How can a small protein cover exposed aromatic and aliphatic side chains while also satisfying the charges and backbone groups around them? This site on a DUF6950 domain-containing protein poses that problem, with tryptophans, valines and methionines lying among arginines and aspartates.

Target sequence: MADPDWSHHCGDLWRAHVLAATGRDICDIVGPSPRRARDWVAMMRRLGVRDMAGVIAAVHGLAIDTRRARRGDIVQIGWAIGVCRGELAEFYGGVMVPAKRTERAWQLQTLLHILPFRSNNSLPALH

Starting binder, a 64-residue miniprotein with three helices: MIKVEIISKEQQKELLGEDANLDPIEASVVLSTYVTINYGKVKTIEQIKEDLKRYLKFFKKDVN

Predicted complex (target, then binder):
Amino acid sequence: MADPDWSHHCGDLWRAHVLAATGRDICDIVGPSPRRARDWVAMMRRLGVRDMAGVIAAVHGLAIDTRRARRGDIVQIGWAIGVCRGELAEFYGGVMVPAKRTERAWQLQTLLHILPFRSNNSLPALH
Amino acid sequence: MIKVEIISKEQQKELLGEDANLDPIEASVVLSTYVTINYGKVKTIEQIKEDLKRYLKFFKKDVN
């Protein structure tokens, strides 16, 4: 019988994937580097979001149509967070399901914290 | 027997129970973690309830 290990959590695959694909650790982008589930709770409260979809959106922007998801994009089925691999989506532990079953997607290459808005002291407002 | 991945949001809320004394954010983290880690496993409703009670116990221990 295996007890839950809160050092593994809903964001494990997402965090590892973004780090491998972009060299950036999402936990250094949006707040303290969470190591346990409670760290995600604190991050959600600080960001003013209610779930992992909200946290992911804070990093990657608005969700896109899941039919437009490409290899490497972040996907979701119900509560589960995964990664698009093409016709299949990968979830924790190497579980593969048809990508057409995903319900939400976010673009991997959108990293909102990486594209900071410069201070008004330095640049005029655009538009 | 049901697959964990197939549990609807309504069923997952029912299985976690209103007695868990979790706010919506805490409930979201518990459910997201459980479903993610156990994705694709086949369990009875009673096993899922028991698993979620253990997850809640460890979650509360973890937050202090």

The structures and binding effects described here, however plausible, are computed predictions rather than measurements. Each design mutates the current lead, the best binder so far, and is compared with it.

## Design 1: V30W

Q: V30, in binder helix 2, only grazes target W6. Is V30W predicted to be harmful or helpful?

A: Very harmful, apparently. No reliable bound arrangement emerges, perhaps because the bulky indole cannot fit where valine sits.

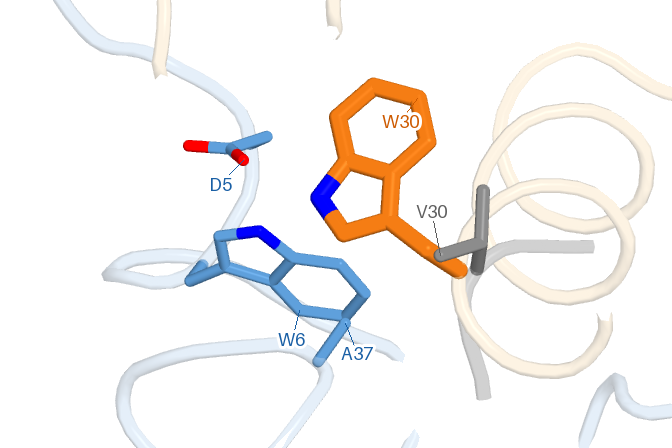
V30W near target D5, W6 and A37, with the old side chain gray, the new one orange and target residues blue. Dashes in these pictures mark polar contacts in a single prediction; the description keeps to bonds found in a majority of the models.

## Design 2: I37E

Q: I37, in binder helix 2, rests against target H8. Is I37E expected to enhance or reduce affinity?

A: To enhance it, and this becomes the current lead. E37 meets target P4 and D5 and hydrogen-bonds to the D5 backbone. Binder R54 gains hydrogen bonds to the target backbone at M1 and A2 and a salt bridge with D3, while binder S32 leaves target C10. The new polar network probably secures the target's N-terminal segment.

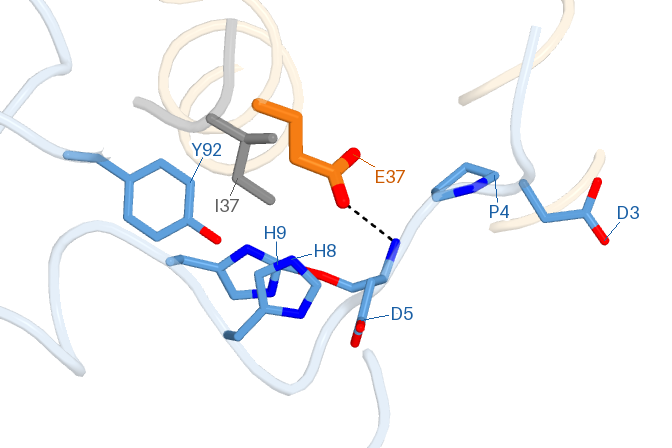
I37E beside target P4, D5 and H8.

## Design 3: Q12L

Q: Q12, in binder helix 1, brushes target W79. Is Q12L predicted to strengthen or weaken binding?

A: Neither, so Q12 stays. Binder K9 gains contacts with target G78 and W79, but leucine itself still only skims the ring, presumably burying too little surface to matter.

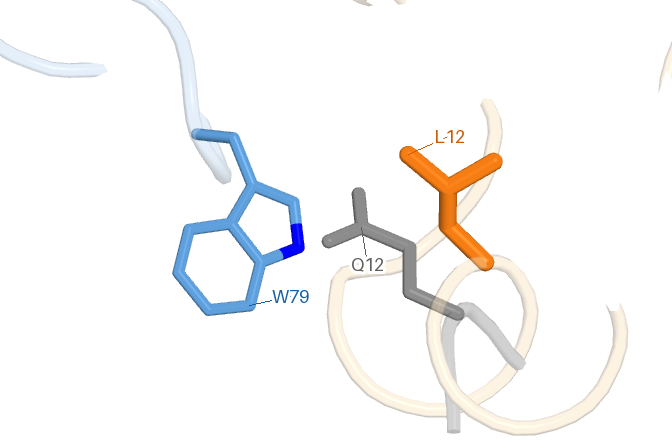
Q12L beside target W79.

## Design 4: Y55R

Q: Y55, in binder helix 3, lies against target P4. Does Y55R weaken or strengthen the modelled grip?

A: It weakens it greatly, and the binder cannot be placed with confidence. An aromatic face suits a proline ring, and a flexible, charged arginine is probably a poor substitute.

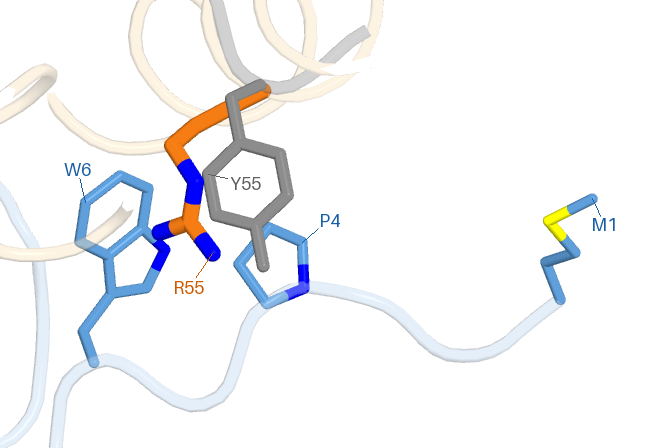
Y55R near target M1, P4 and W6.

## Design 5: V29I

Q: V29, in binder helix 2, nestles among target W6, A37, W40 and M44. What is the predicted effect of V29I?

A: Negative. Isoleucine trades target A37 for V41, and binder D23 and I25 lose their contacts with target R45. Even one extra carbon may push the helix out of position.

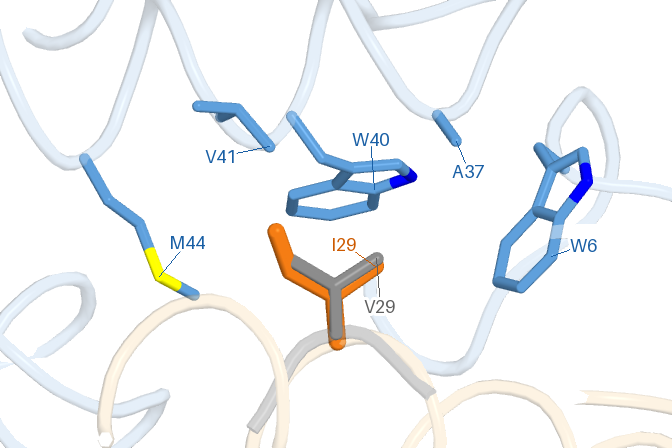
V29I among target W6, A37, W40, V41 and M44.

## Design 6: Y39I

Q: Y39, in a binder loop, touches target A80, F91 and V95. Should we expect Y39I to harm or help?

A: To help, and it joins I37E in the current lead. Isoleucine keeps target F91 and V95, while binder E5 gains contact with target I77. A compact, branched side chain may fit these nonpolar strand residues more comfortably.

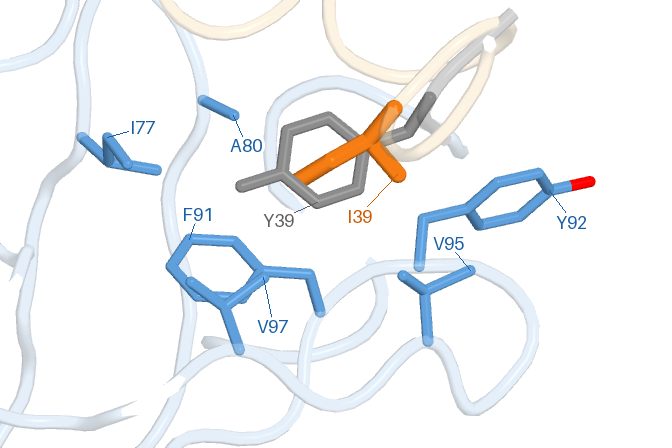
Y39I near target A80, F91 and V95.

## Design 7: V35Y

Q: V35, in binder helix 2, leans on target W79. Is V35Y expected to raise or lower affinity?

A: Neither, and valine stays. Tyrosine also reaches target G78 and A80, and binder K9 and I39 add contacts, but binder I7 loses target W79. The gains and losses may cancel.

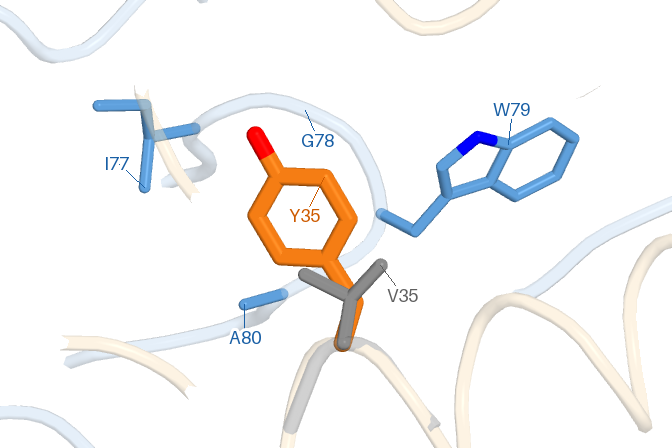
V35Y beside target G78, W79 and A80.

## Design 8: T36L

Q: T36, in binder helix 2, contacts target H9 and Y92. Is the T36L variant predicted to bind more tightly or more weakly?

A: More weakly. Leucine keeps both partners and adds target C10, while binder V35 gains target A80. These contacts do not explain the decline.

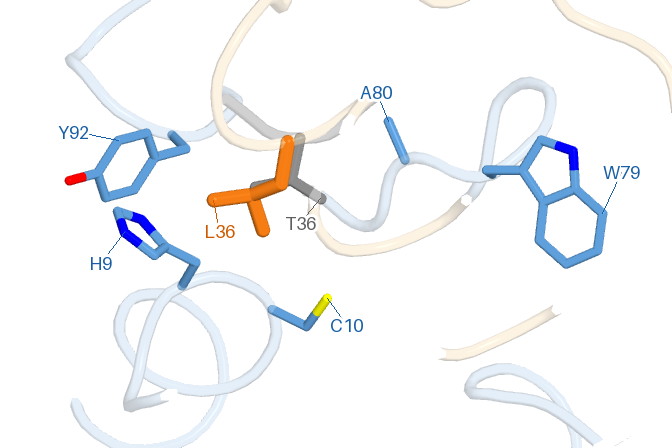
T36L among target H9, C10 and Y92.

## Design 9: E37L

Q: In the current lead, E37 of helix 2 hydrogen-bonds to target H9 and the D5 backbone. Does E37L loosen or tighten the predicted grip?

A: It loosens it. Leucine touches target Y92 instead, and binder R54 loses its bonds to the target backbone at M1 and A2. Nonpolar contact apparently cannot replace this network.

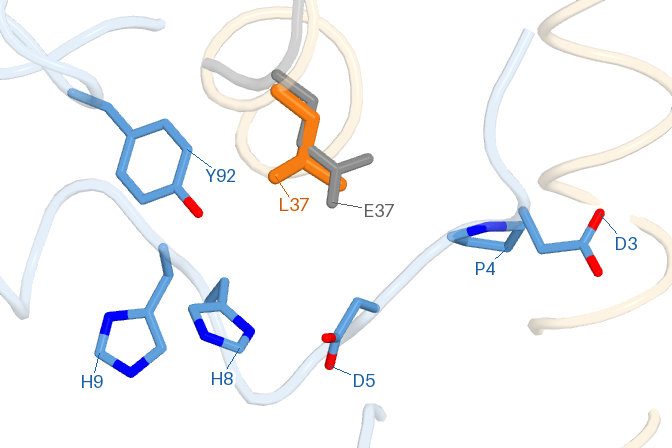
E37L near target D5, H9 and Y92.

## Design 10: D62W

Q: D62, in binder helix 3, forms a salt bridge with target R36 and hydrogen-bonds to the target backbone at A37 and R38. What is the computed effect of D62W?

A: Strongly negative. Tryptophan lies against target W6 and R36, but of the polar links only the one from its own backbone to target R38 survives. Binder R54 and V63 also lose contacts. The carboxylate probably anchors this end of the helix.

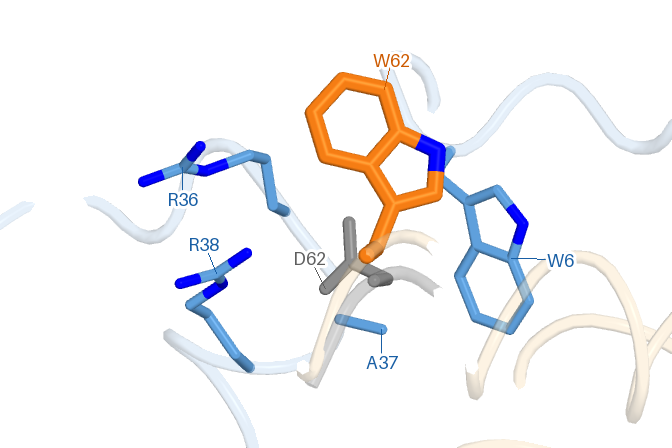
D62W beside target W6, R36, A37 and R38.

## Design 11: K43L and D62L

Q: Binder loop residue K43 grazes target M1, while binder D62 engages target R36, A37 and R38. Are K43L and D62L together predicted to be harmful or helpful?

A: Very harmful, with no convincing complex. Losing the carboxylate is a likely cause, given D62W, but neither leucine is tested alone.

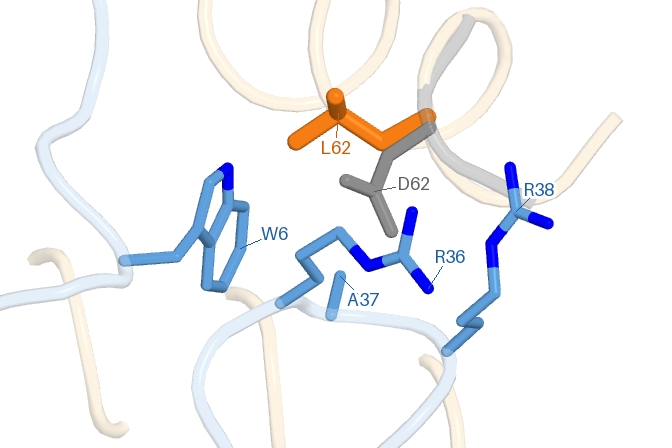
D62L near target R36, A37 and R38.

## Design 12: I25V and D51L

Q: I25, in binder helix 2, contacts target V41, M44, R45 and R50, and D51, in binder helix 3, touches target M1. Is I25V with D51L expected to enhance or reduce affinity?

A: To reduce it sharply. The binder finds no dependable placement. One mutation trims a well-surrounded side chain and the other removes a charge, and this pair cannot tell us which matters.

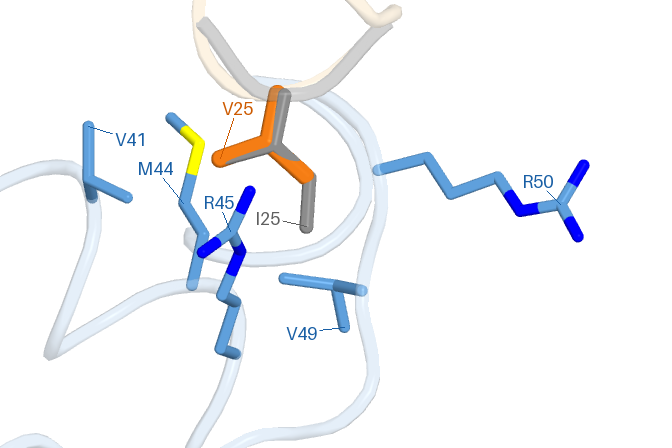
I25V among target V41, M44, R45 and R50.

## Design 13: K3D

Q: K3, in a binder loop, sits near another positive charge, target R101. Is K3D predicted to strengthen or weaken binding?

A: Neither, so K3 stays. Aspartate forms a salt bridge with R101, but water may screen the pair enough that it adds little.

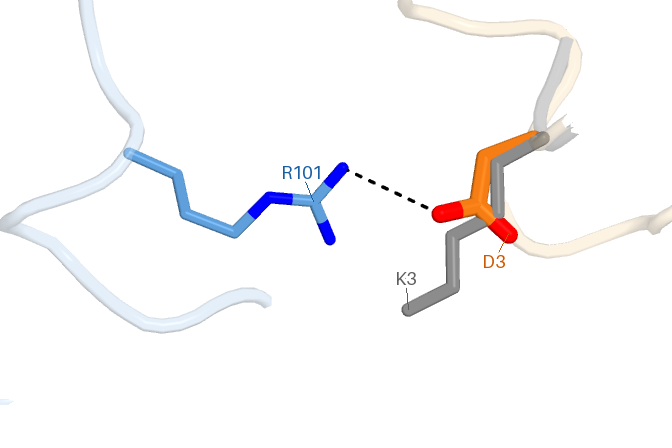
K3D beside target R101.

## Design 14: V29Y

Q: Binder V29 fits against target W6, A37, W40 and M44. Does V29Y weaken or strengthen the computed grip?

A: It weakens it. Tyrosine exchanges target M44 for V41, and binder R54 loses its hydrogen bond to target M1. As with isoleucine, the larger side chain seems to fit less well than valine.

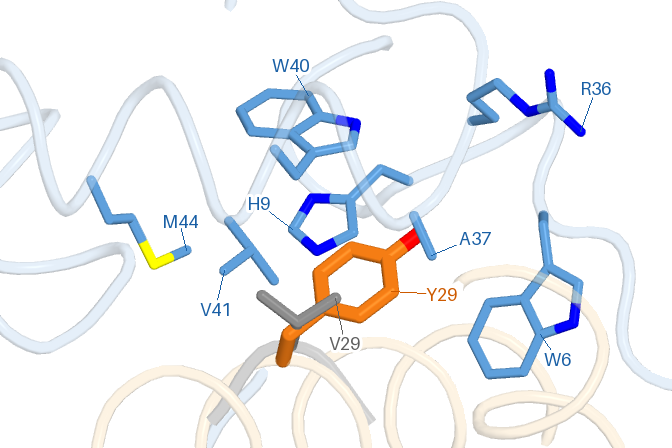
V29Y among target W6, W40, V41 and M44.

## Design 15: E5I and I6N

Q: In the binder's opening loop, E5 touches target I77 and I6 skims target R101. What is the predicted effect of E5I with I6N?

A: Positive, and both enter the current lead. I5 settles against target F91, N6 only brushes target R101, and the backbone of binder S8 gains a hydrogen bond to target W79. Better nonpolar packing is a plausible reason, though neither mutation can be credited separately.

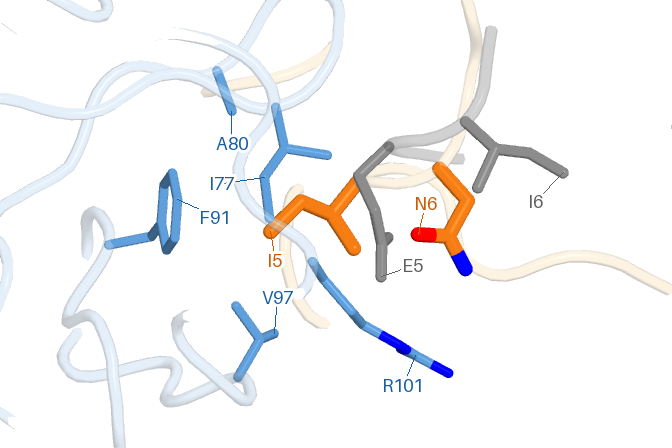
E5I and I6N near target I77, F91 and R101.

## Design 16: P24Q

Q: P24, at the start of binder helix 2, rests on target R50. Is P24Q modelled as harmful or helpful?

A: Neither, apparently, and proline stays. Glutamine keeps the same partner, suggesting that this contact does not need a ring.

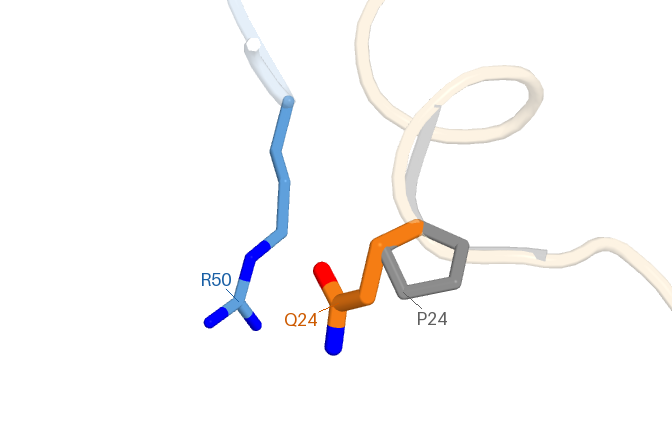
P24Q beside target R50.

## Design 17: E37L

Q: Binder E37 now lies against target P4 and D5 and bonds to the D5 backbone. In this setting, is E37L expected to enhance or reduce affinity?

A: To reduce it greatly. Leucine turns to target H8 and Y92. Binder I5 and F58 gain contacts, but binder D51 leaves target M1, and binder R54 loses its bonds to target M1 and A2. Again, the polar network seems to outweigh added packing.

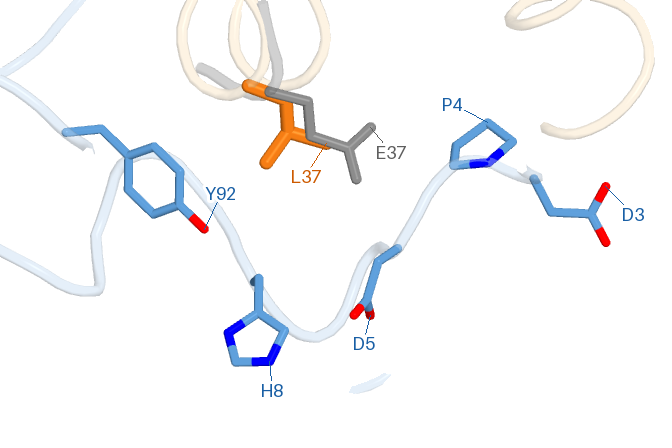
E37L near target P4, D5, H8 and Y92.

## Design 18: E37K

Q: Binder E37 touches target P4 and bonds to the backbone of target D5, itself an acid. Is E37K predicted to strengthen or weaken binding?

A: To weaken it. Lysine forms a salt bridge with D5, contacts target H8 and hydrogen-bonds to target Y92, but the backbone bond disappears. Accepting a hydrogen bond, which the lysine side chain cannot do, may matter more than matching the nearest charge.

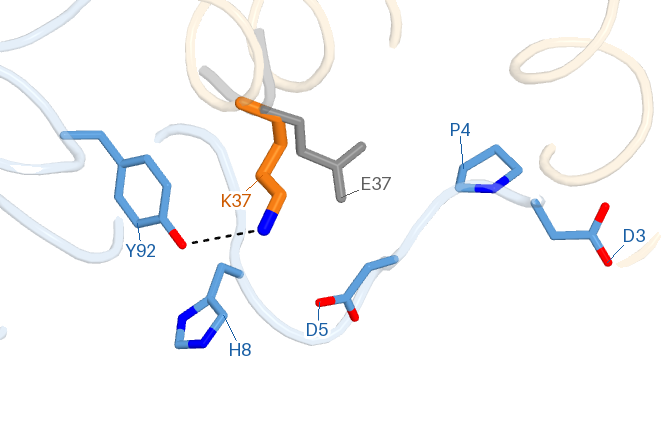
E37K beside target D5, H8 and Y92.

## Design 19: D51L

Q: Binder D51, in helix 3, touches target M1. Does D51L alone loosen or tighten the modelled grip?

A: It loosens it severely, leaving no trustworthy bound structure. Aspartate may help position nearby binder R54, though its own target contact hardly explains so large an effect. D51L could thus account for design 12, leaving the effect of I25V unknown.

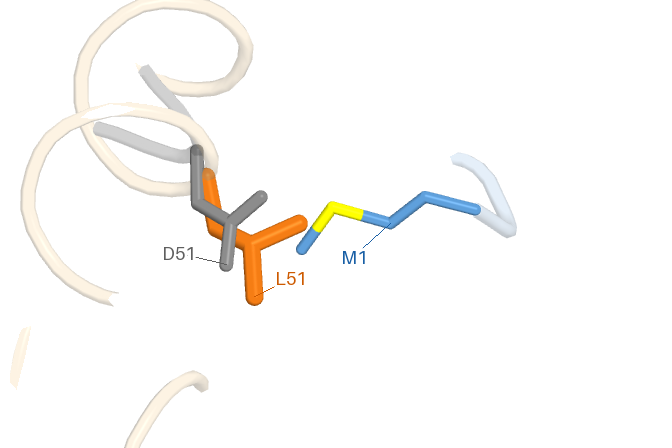
D51L near target M1, with the variant laid onto the earlier design's pose.

## The best design

The best design carries E5I, I6N, I37E and Y39I. It ranks far above the start in predicted binding, and its interface is modelled with confidence.

Final sequence: MIKVINISKEQQKELLGEDANLDPIEASVVLSTYVTENIGKVKTIEQIKEDLKRYLKFFKKDVN

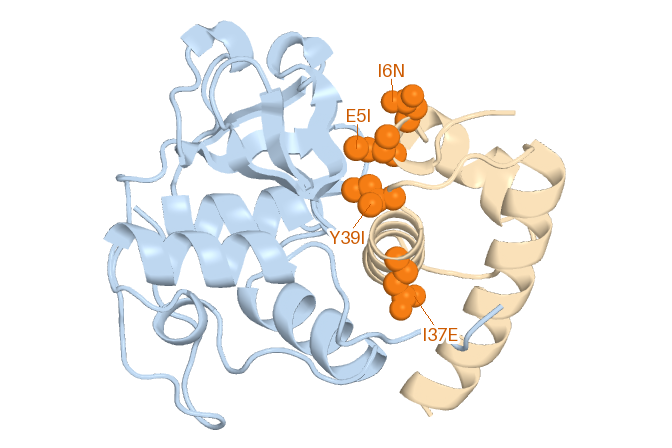
The final complex, with the target pale blue, the binder pale orange and side chains that differ from the start as orange spheres.

## What this target wants

The predictions favor a closely fitted nonpolar center. Binder I25 and V29 cover the target helix around M44, and position 29 prefers valine to either larger residue tried. Binder L31 and V35 meet target W79, while I39 and I5, the latter tested only alongside N6, meet target F91. On the binder, aromatic Y55 is favored over arginine against target P4, and small, polar T36 over leucine.

Around that center, the predictions favor acids at binder positions 37, 51 and 62. E37 and D62 bond to the target's backbone, while binder D51 and R54 engage its N-terminus. They disfavor replacing these acids with hydrophobic residues, reversing the charge at 37, or putting tryptophan at 30. Binder positions 3, 12, 24 and 35 tolerate the mutations tried without benefit, so an added contact or salt bridge does not by itself improve predicted binding.